# Edits to a minibinder against an Actinomycetospora protein

The target is the thiamine-binding protein domain-containing protein from Actinomycetospora, or possibly one domain of it.

Target sequence: MDKYRVLLMTDLTRLDDDGLADLYERLTEIGGVPTVPSGVLEVTGTTKATDAREAVAEVGRVLENALTAMNRPCRVIGVQAGEVPTPRA

Starting binder sequence: SNRPNRTLLGAIFKVPVDRDGEKVPRDQAVFRFVDPGVDLDAVADELRAQAREIARQYGTENPDIEIDASN

Co-folded model of the target and the binder:
Amino acid sequence: MDKYRVLLMTDLTRLDDDGLADLYERLTEIGGVPTVPSGVLEVTGTTKATDAREAVAEVGRVLENALTAMNRPCRVIGVQAGEVPTPRA
Amino acid sequence: SNRPNRTLLGAIFKVPVDRDGEKVPRDQAVFRFVDPGVDLDAVADELRAQAREIARQYGTENPDIEIDASN
Repeated sequence: MDKYRVLLMTDLTRLDDDGLADLYERLTEIGGVPTVPSGVLEVTGTTKATDAREAVAEVGRVLENALTAMNRPCRVIGVQAGEVPTPRA
Repeated sequence: SNRPNRTLLGAIFKVPVDRDGEKVPRDQAVFRFVDPGVDLDAVADELRAQAREIARQYGTENPDIEIDASN
């Protein structure tokens, strides 16, 4: 398995600083970093996977579960994924 | 009762990434979820443009780009 960084672009707007902090705490499993660079939520996460498509599915599952728990479900509208160097064990 | 099915359309390519002081080719991908009825060829062209811009930032002008579609 290789390590992938995944950027999820969503359609979720109106997420304030308290919501971002809450979401950040729910995304620790994937090292998730939520931001709102254009007023719309984007999330970067990292996971080990066999390919980019599996990495996207895993990070997407974690984000979806977190947002559902916050009663803020959204749709993922775009994704960027890239393989990153694995640190030495 | 059925939800509209979306196509996960992706552009997959390689970029040079540092590994232990050496640049090696690594996979990159951009995806978009596309609603039914949307012109997939138009979206694929947009994804190719995004892939080229990302690759250019890594120093690759003409990446080999594979378009992948799945539901």

All structures and changes in binding described here are computational predictions, not laboratory observations.

## F31W

What happens when F31, on the binder's second strand, grows into a tryptophan? F31W scores below the starting design.

The phenylalanine rests against the target's R53, V56 and V79, and its backbone hydrogen-bonds to that of V79. With tryptophan, the binder cannot be placed reliably, which suggests that the larger ring does not fit.

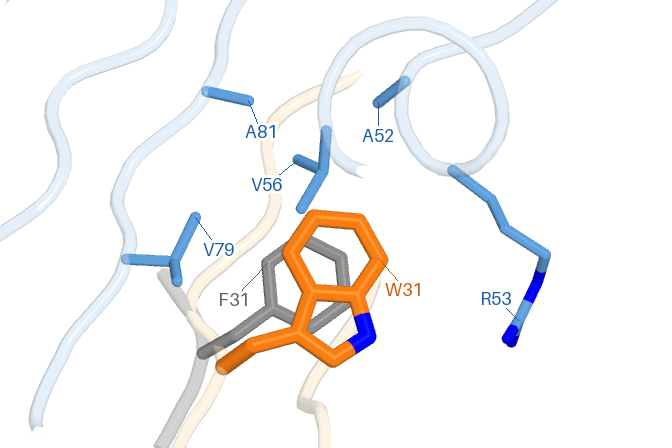
F31W beside target residues A52, R53, V56, V79 and A81, with the old side chain gray, the new one orange and the target's residues blue. Here and below, any dashes link polar atoms that lie close in one sampled model; only those that persist from model to model count as bonds in the text.

## D27T

On the same strand, what does trading an aspartate for threonine do? D27T is predicted to bind more tightly and becomes the current lead.

The aspartate pairs backbone to backbone with the target's E83, but in doing so it brings negative charges together. Neutral threonine keeps the pairing and adds a hydrogen bond from its backbone to E83. Relief of the repulsion probably contributes to the gain.

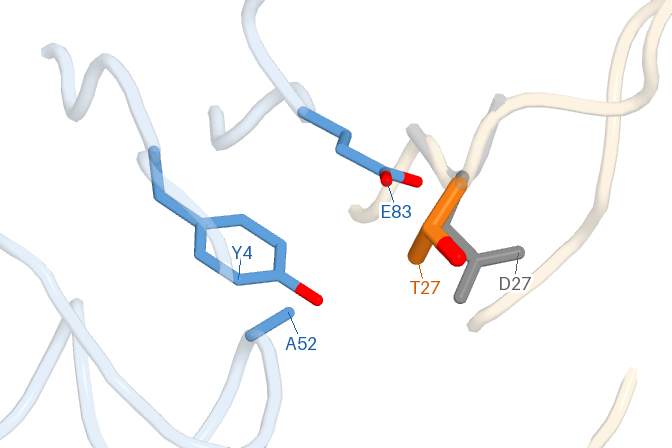
D27T with target residues Y4, A52 and E83.

## F31I

How does isoleucine fare at binder position 31? F31I scores far below the current lead.

In the lead, the ring touches the target's A52, R53, V56 and V79, while the variant has no dependable binding arrangement. Isoleucine is hydrophobic too, so the shape and reach of the ring seem to matter.

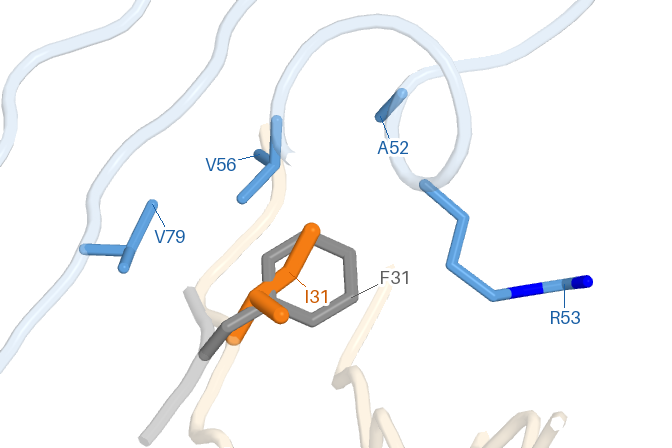
F31I with target residues A52, R53, V56 and V79.

## I54Y

What if I54, in the binder's first helix, becomes tyrosine? I54Y is expected to be a weaker binder than the current lead.

Isoleucine only grazes the target's Q80, and tyrosine makes no lasting contact. So small a change at the interface does not fully explain the drop.

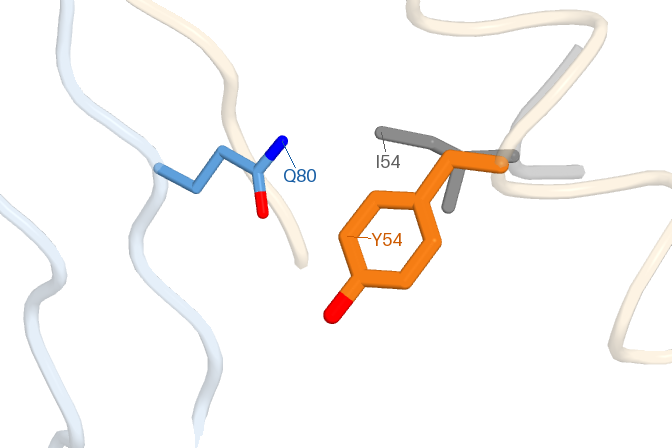
I54Y with target residue Q80.

## A29H

Back on the binder's second strand, what comes of replacing alanine with histidine? A29H is predicted to bind far more weakly than the current lead.

A29 shares a backbone hydrogen bond with the target's A81. The variant finds no convincing position on the target, perhaps because a ring cannot fit where the backbones come so close.

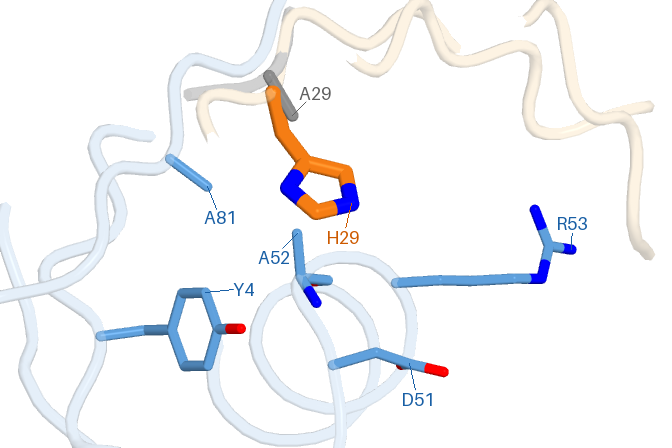
A29H laid onto the earlier design's pose, with target residues Y4, D51, A52, R53 and A81.

## Q28T

And if the neighboring glutamine is shortened to threonine? Q28T scores below the current lead.

The binder's Q28 brushes the target's A81, G82 and E83. Threonine loses the touch on E83, possibly for lack of reach, though such faint contacts offer only a tentative explanation.

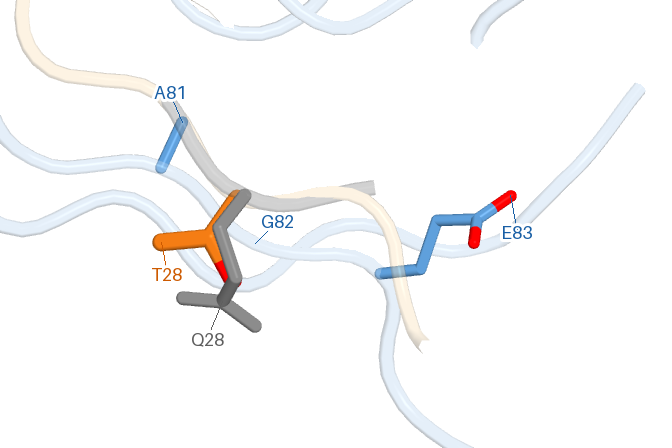
Q28T with target residues A81, G82 and E83.

## F31L

What does leucine do in place of the binder's F31? F31L is predicted to bind more weakly than the current lead.

Leucine keeps the backbone hydrogen bond with the target's V79 and still leans on that residue. It loses A52, R53 and V56 on the target's helix, so phenylalanine's advantage appears to lie in spanning both strand and helix.

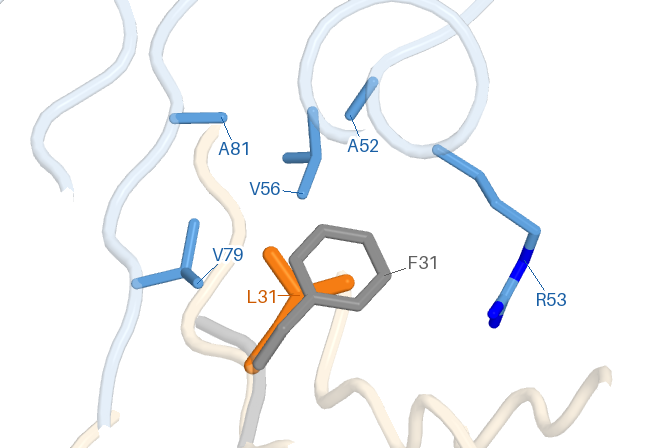
F31L with target residues A52, R53, V56, V79 and A81.

## A29T

How does threonine, smaller than histidine, do at binder position 29? A29T scores far below the current lead.

Where alanine pairs with the backbone of the target's A81, the variant gives no trustworthy complex. Even modest extra bulk may hold the strands apart.

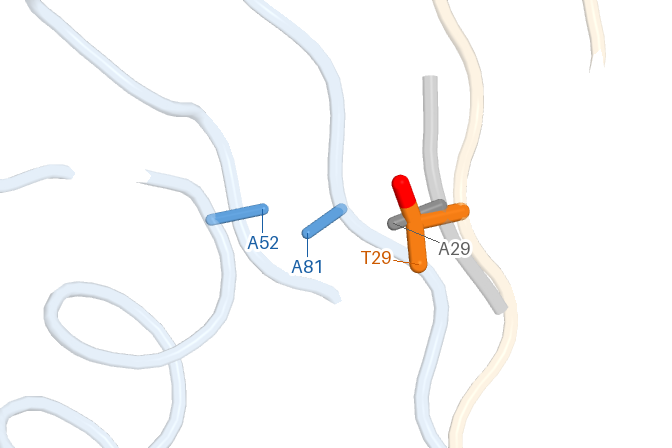
A29T with target residues A52 and A81.

## A29V

What about valine, shaped like threonine but nonpolar? A29V is expected to be a far weaker binder than the current lead.

Again the pairing with the target's A81 gives way to an uncertain placement. Histidine, threonine and valine differ in chemistry but are all larger than alanine, making size the likely problem.

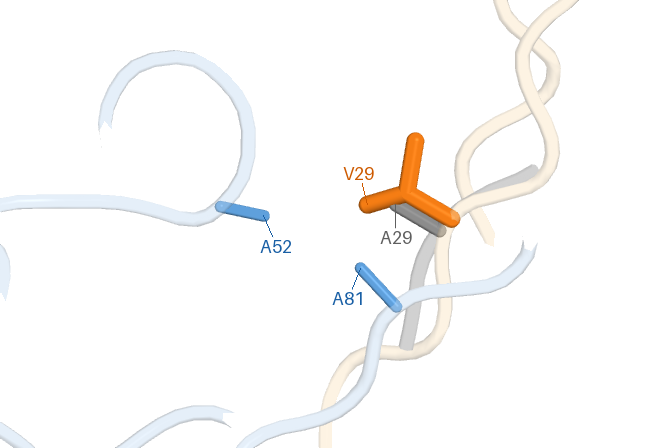
A29V with target residues A52 and A81.

## K23L

What follows when a lysine earlier on the binder's second strand becomes leucine? K23L scores about level with the current lead, which stays in place.

Neither side chain holds a contact with the target, which fits the lack of effect.

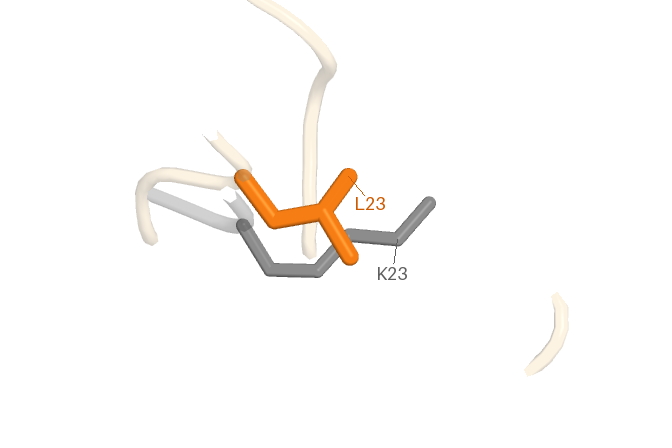
K23L, with no target residue near enough to be drawn.

## S70M

Near the binder's C-terminus, how does methionine compare with a loop serine? S70M is predicted to bind far more weakly than the current lead.

Serine hydrogen-bonds to the target's R53, whereas the variant has no well-defined binding mode. A long side chain without a hydroxyl may be poorly suited to this polar contact.

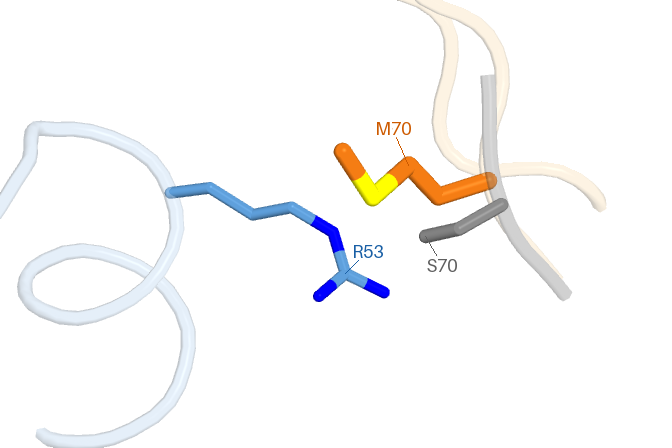
S70M with target residue R53.

## R19K

What is the effect of swapping arginine for lysine on the binder's first strand? R19K is predicted to bind about as tightly as the current lead and is not carried forward.

R19 sits near the target's R88, positive beside positive. Lysine makes no persistent contact, while the binder's D20 gains a salt bridge with R88 and its D68 a backbone hydrogen bond to the target's R53. The contacts do not explain why these gains leave the outcome unchanged.

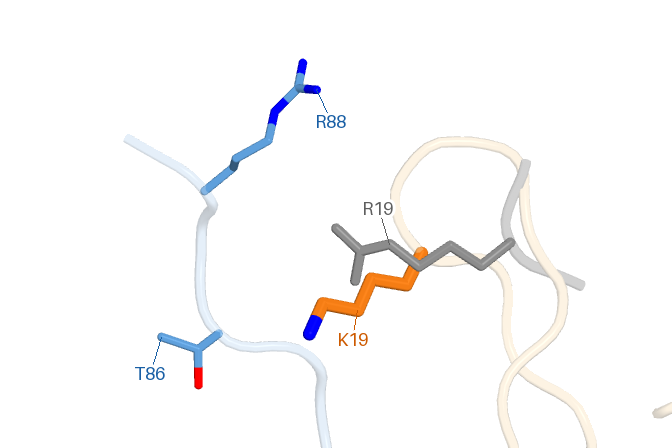
R19K with target residues T86 and R88.

## L8V

Also on the first strand, what if a leucine is trimmed to valine? L8V scores far below the current lead.

The binder's L8 lies against the target's R53 and hydrogen-bonds to it through the backbone. With valine, no reliable complex emerges. The shorter, beta-branched side chain may fail to support R53 or may disturb the binder's own fold.

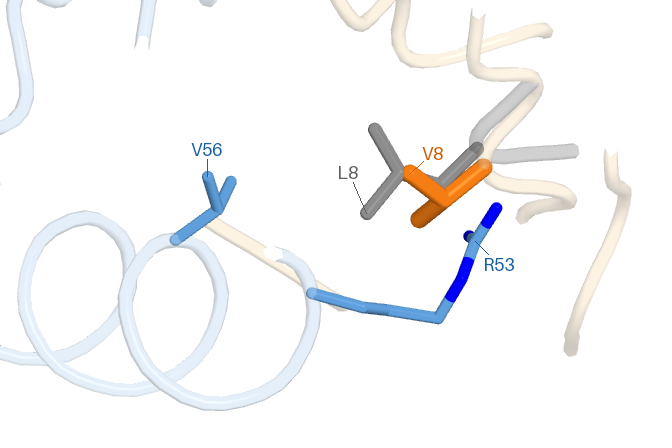
L8V with target residues R53 and V56.

## V30L

How does the opposite swap play out on the binder's second strand? V30L is expected to be a weaker binder than the current lead.

Valine only skims the target's V79 and Q80. Leucine sits more firmly against Q80, and the binder's V17 gains contact with the target's P85. These contacts do not account for the loss, a reminder that touching more of the target need not help.

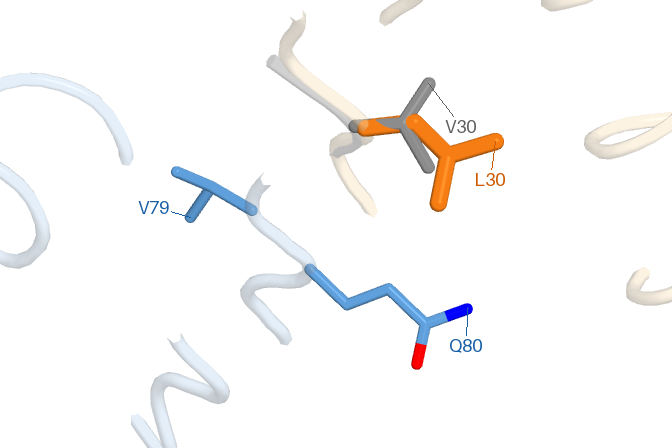
V30L with target residues V79 and Q80.

## R19E

What happens when the charge at binder position 19 is reversed? R19E scores above the current lead and is carried forward alongside D27T.

Glutamate removes the positive charge near the target's R88 and settles against its P85. Since lysine keeps the charge and brings no gain, better electrostatics is a plausible reason, although E19 shows no salt bridge with R88.

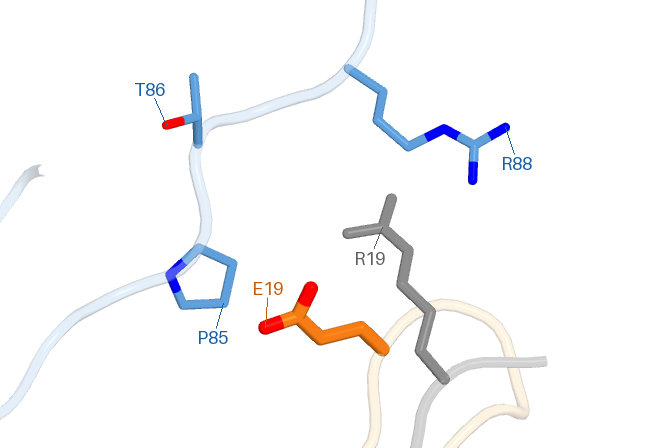
R19E with target residues P85, T86 and R88.

## F33Y

What does adding a hydroxyl to F33, on the binder's second strand, change? F33Y is predicted to bind more tightly and joins D27T and R19E in the current lead.

Both rings rest on the target's V76, but tyrosine also forms a backbone hydrogen bond with the target's I77. That bond joins main chain to main chain, so the hydroxyl presumably acts indirectly, perhaps by adjusting how the strand lies.

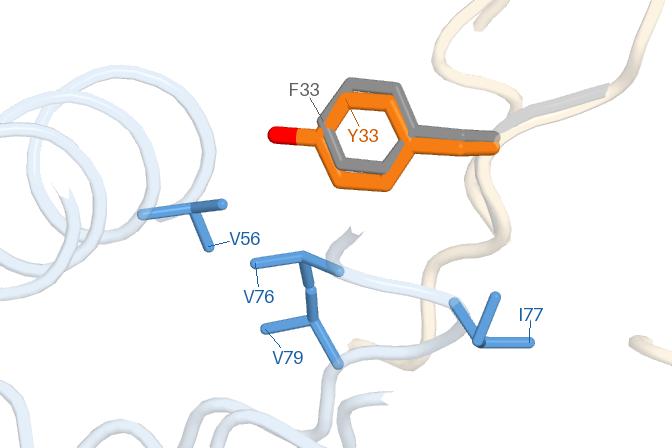
F33Y with target residues V56, V76, I77 and V79.

## F31Q

How does polar glutamine serve at binder position 31? F31Q scores far below the current lead.

Phenylalanine nestles among the target's A52, R53, V56 and V79, whereas the variant cannot be positioned with any certainty. An amide is probably a poor match for this largely nonpolar patch.

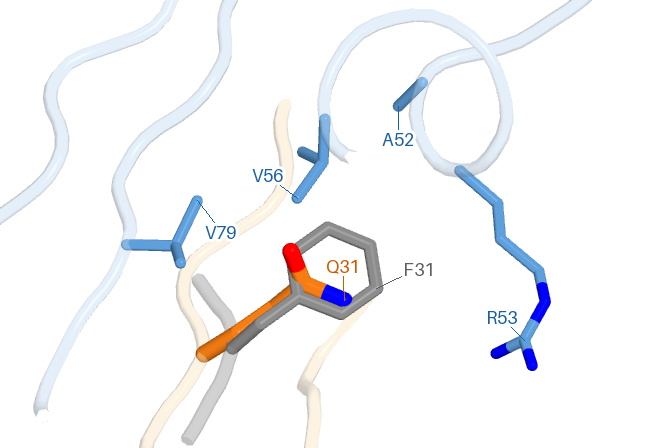
F31Q with target residues A52, R53, V56 and V79.

## R19E, D27T and F33Y together

The best design overall carries R19E, D27T and F33Y. It is predicted to bind far more tightly than the starting design, and its interface is modelled with confidence.

Final binder sequence: SNRPNRTLLGAIFKVPVDEDGEKVPRTQAVFRYVDPGVDLDAVADELRAQAREIARQYGTENPDIEIDASN

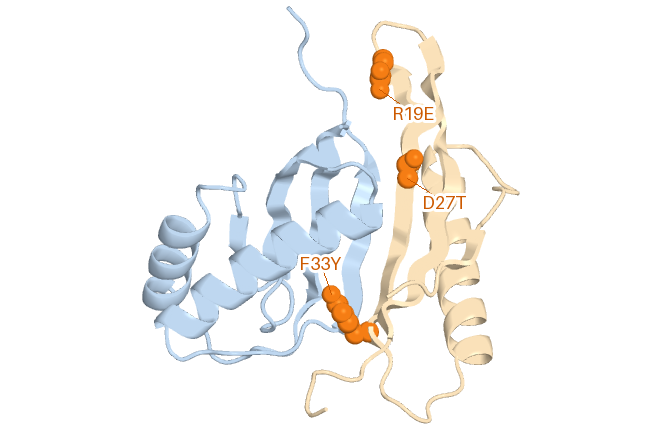
The whole final complex, with the target pale blue, the binder pale orange and the side chains that differ from the start as orange spheres.

So what does this target want from a binder? The predictions favor a strand paired with the target's own, with binder T27, A29, F31 and Y33 bonded to the backbones of target E83, A81, V79 and I77, respectively. Position 31 favors phenylalanine, which also reaches the target's helix, over larger, aliphatic or polar replacements. Position 29 favors small alanine, and position 33 tyrosine.

Around the target's R53, the predictions favor keeping the binder's nonpolar L8 and small, polar S70. Binder D68 adds a salt bridge there, though no variant tests it. Binder Q28, V30 and I54 each score above their tested replacement.

The predictions also favor neutral threonine at binder position 27 and acidic glutamate at 19. They argue against placing like charges beside the target's E83 and R88, and against adding bulk at binder positions 29 to 31.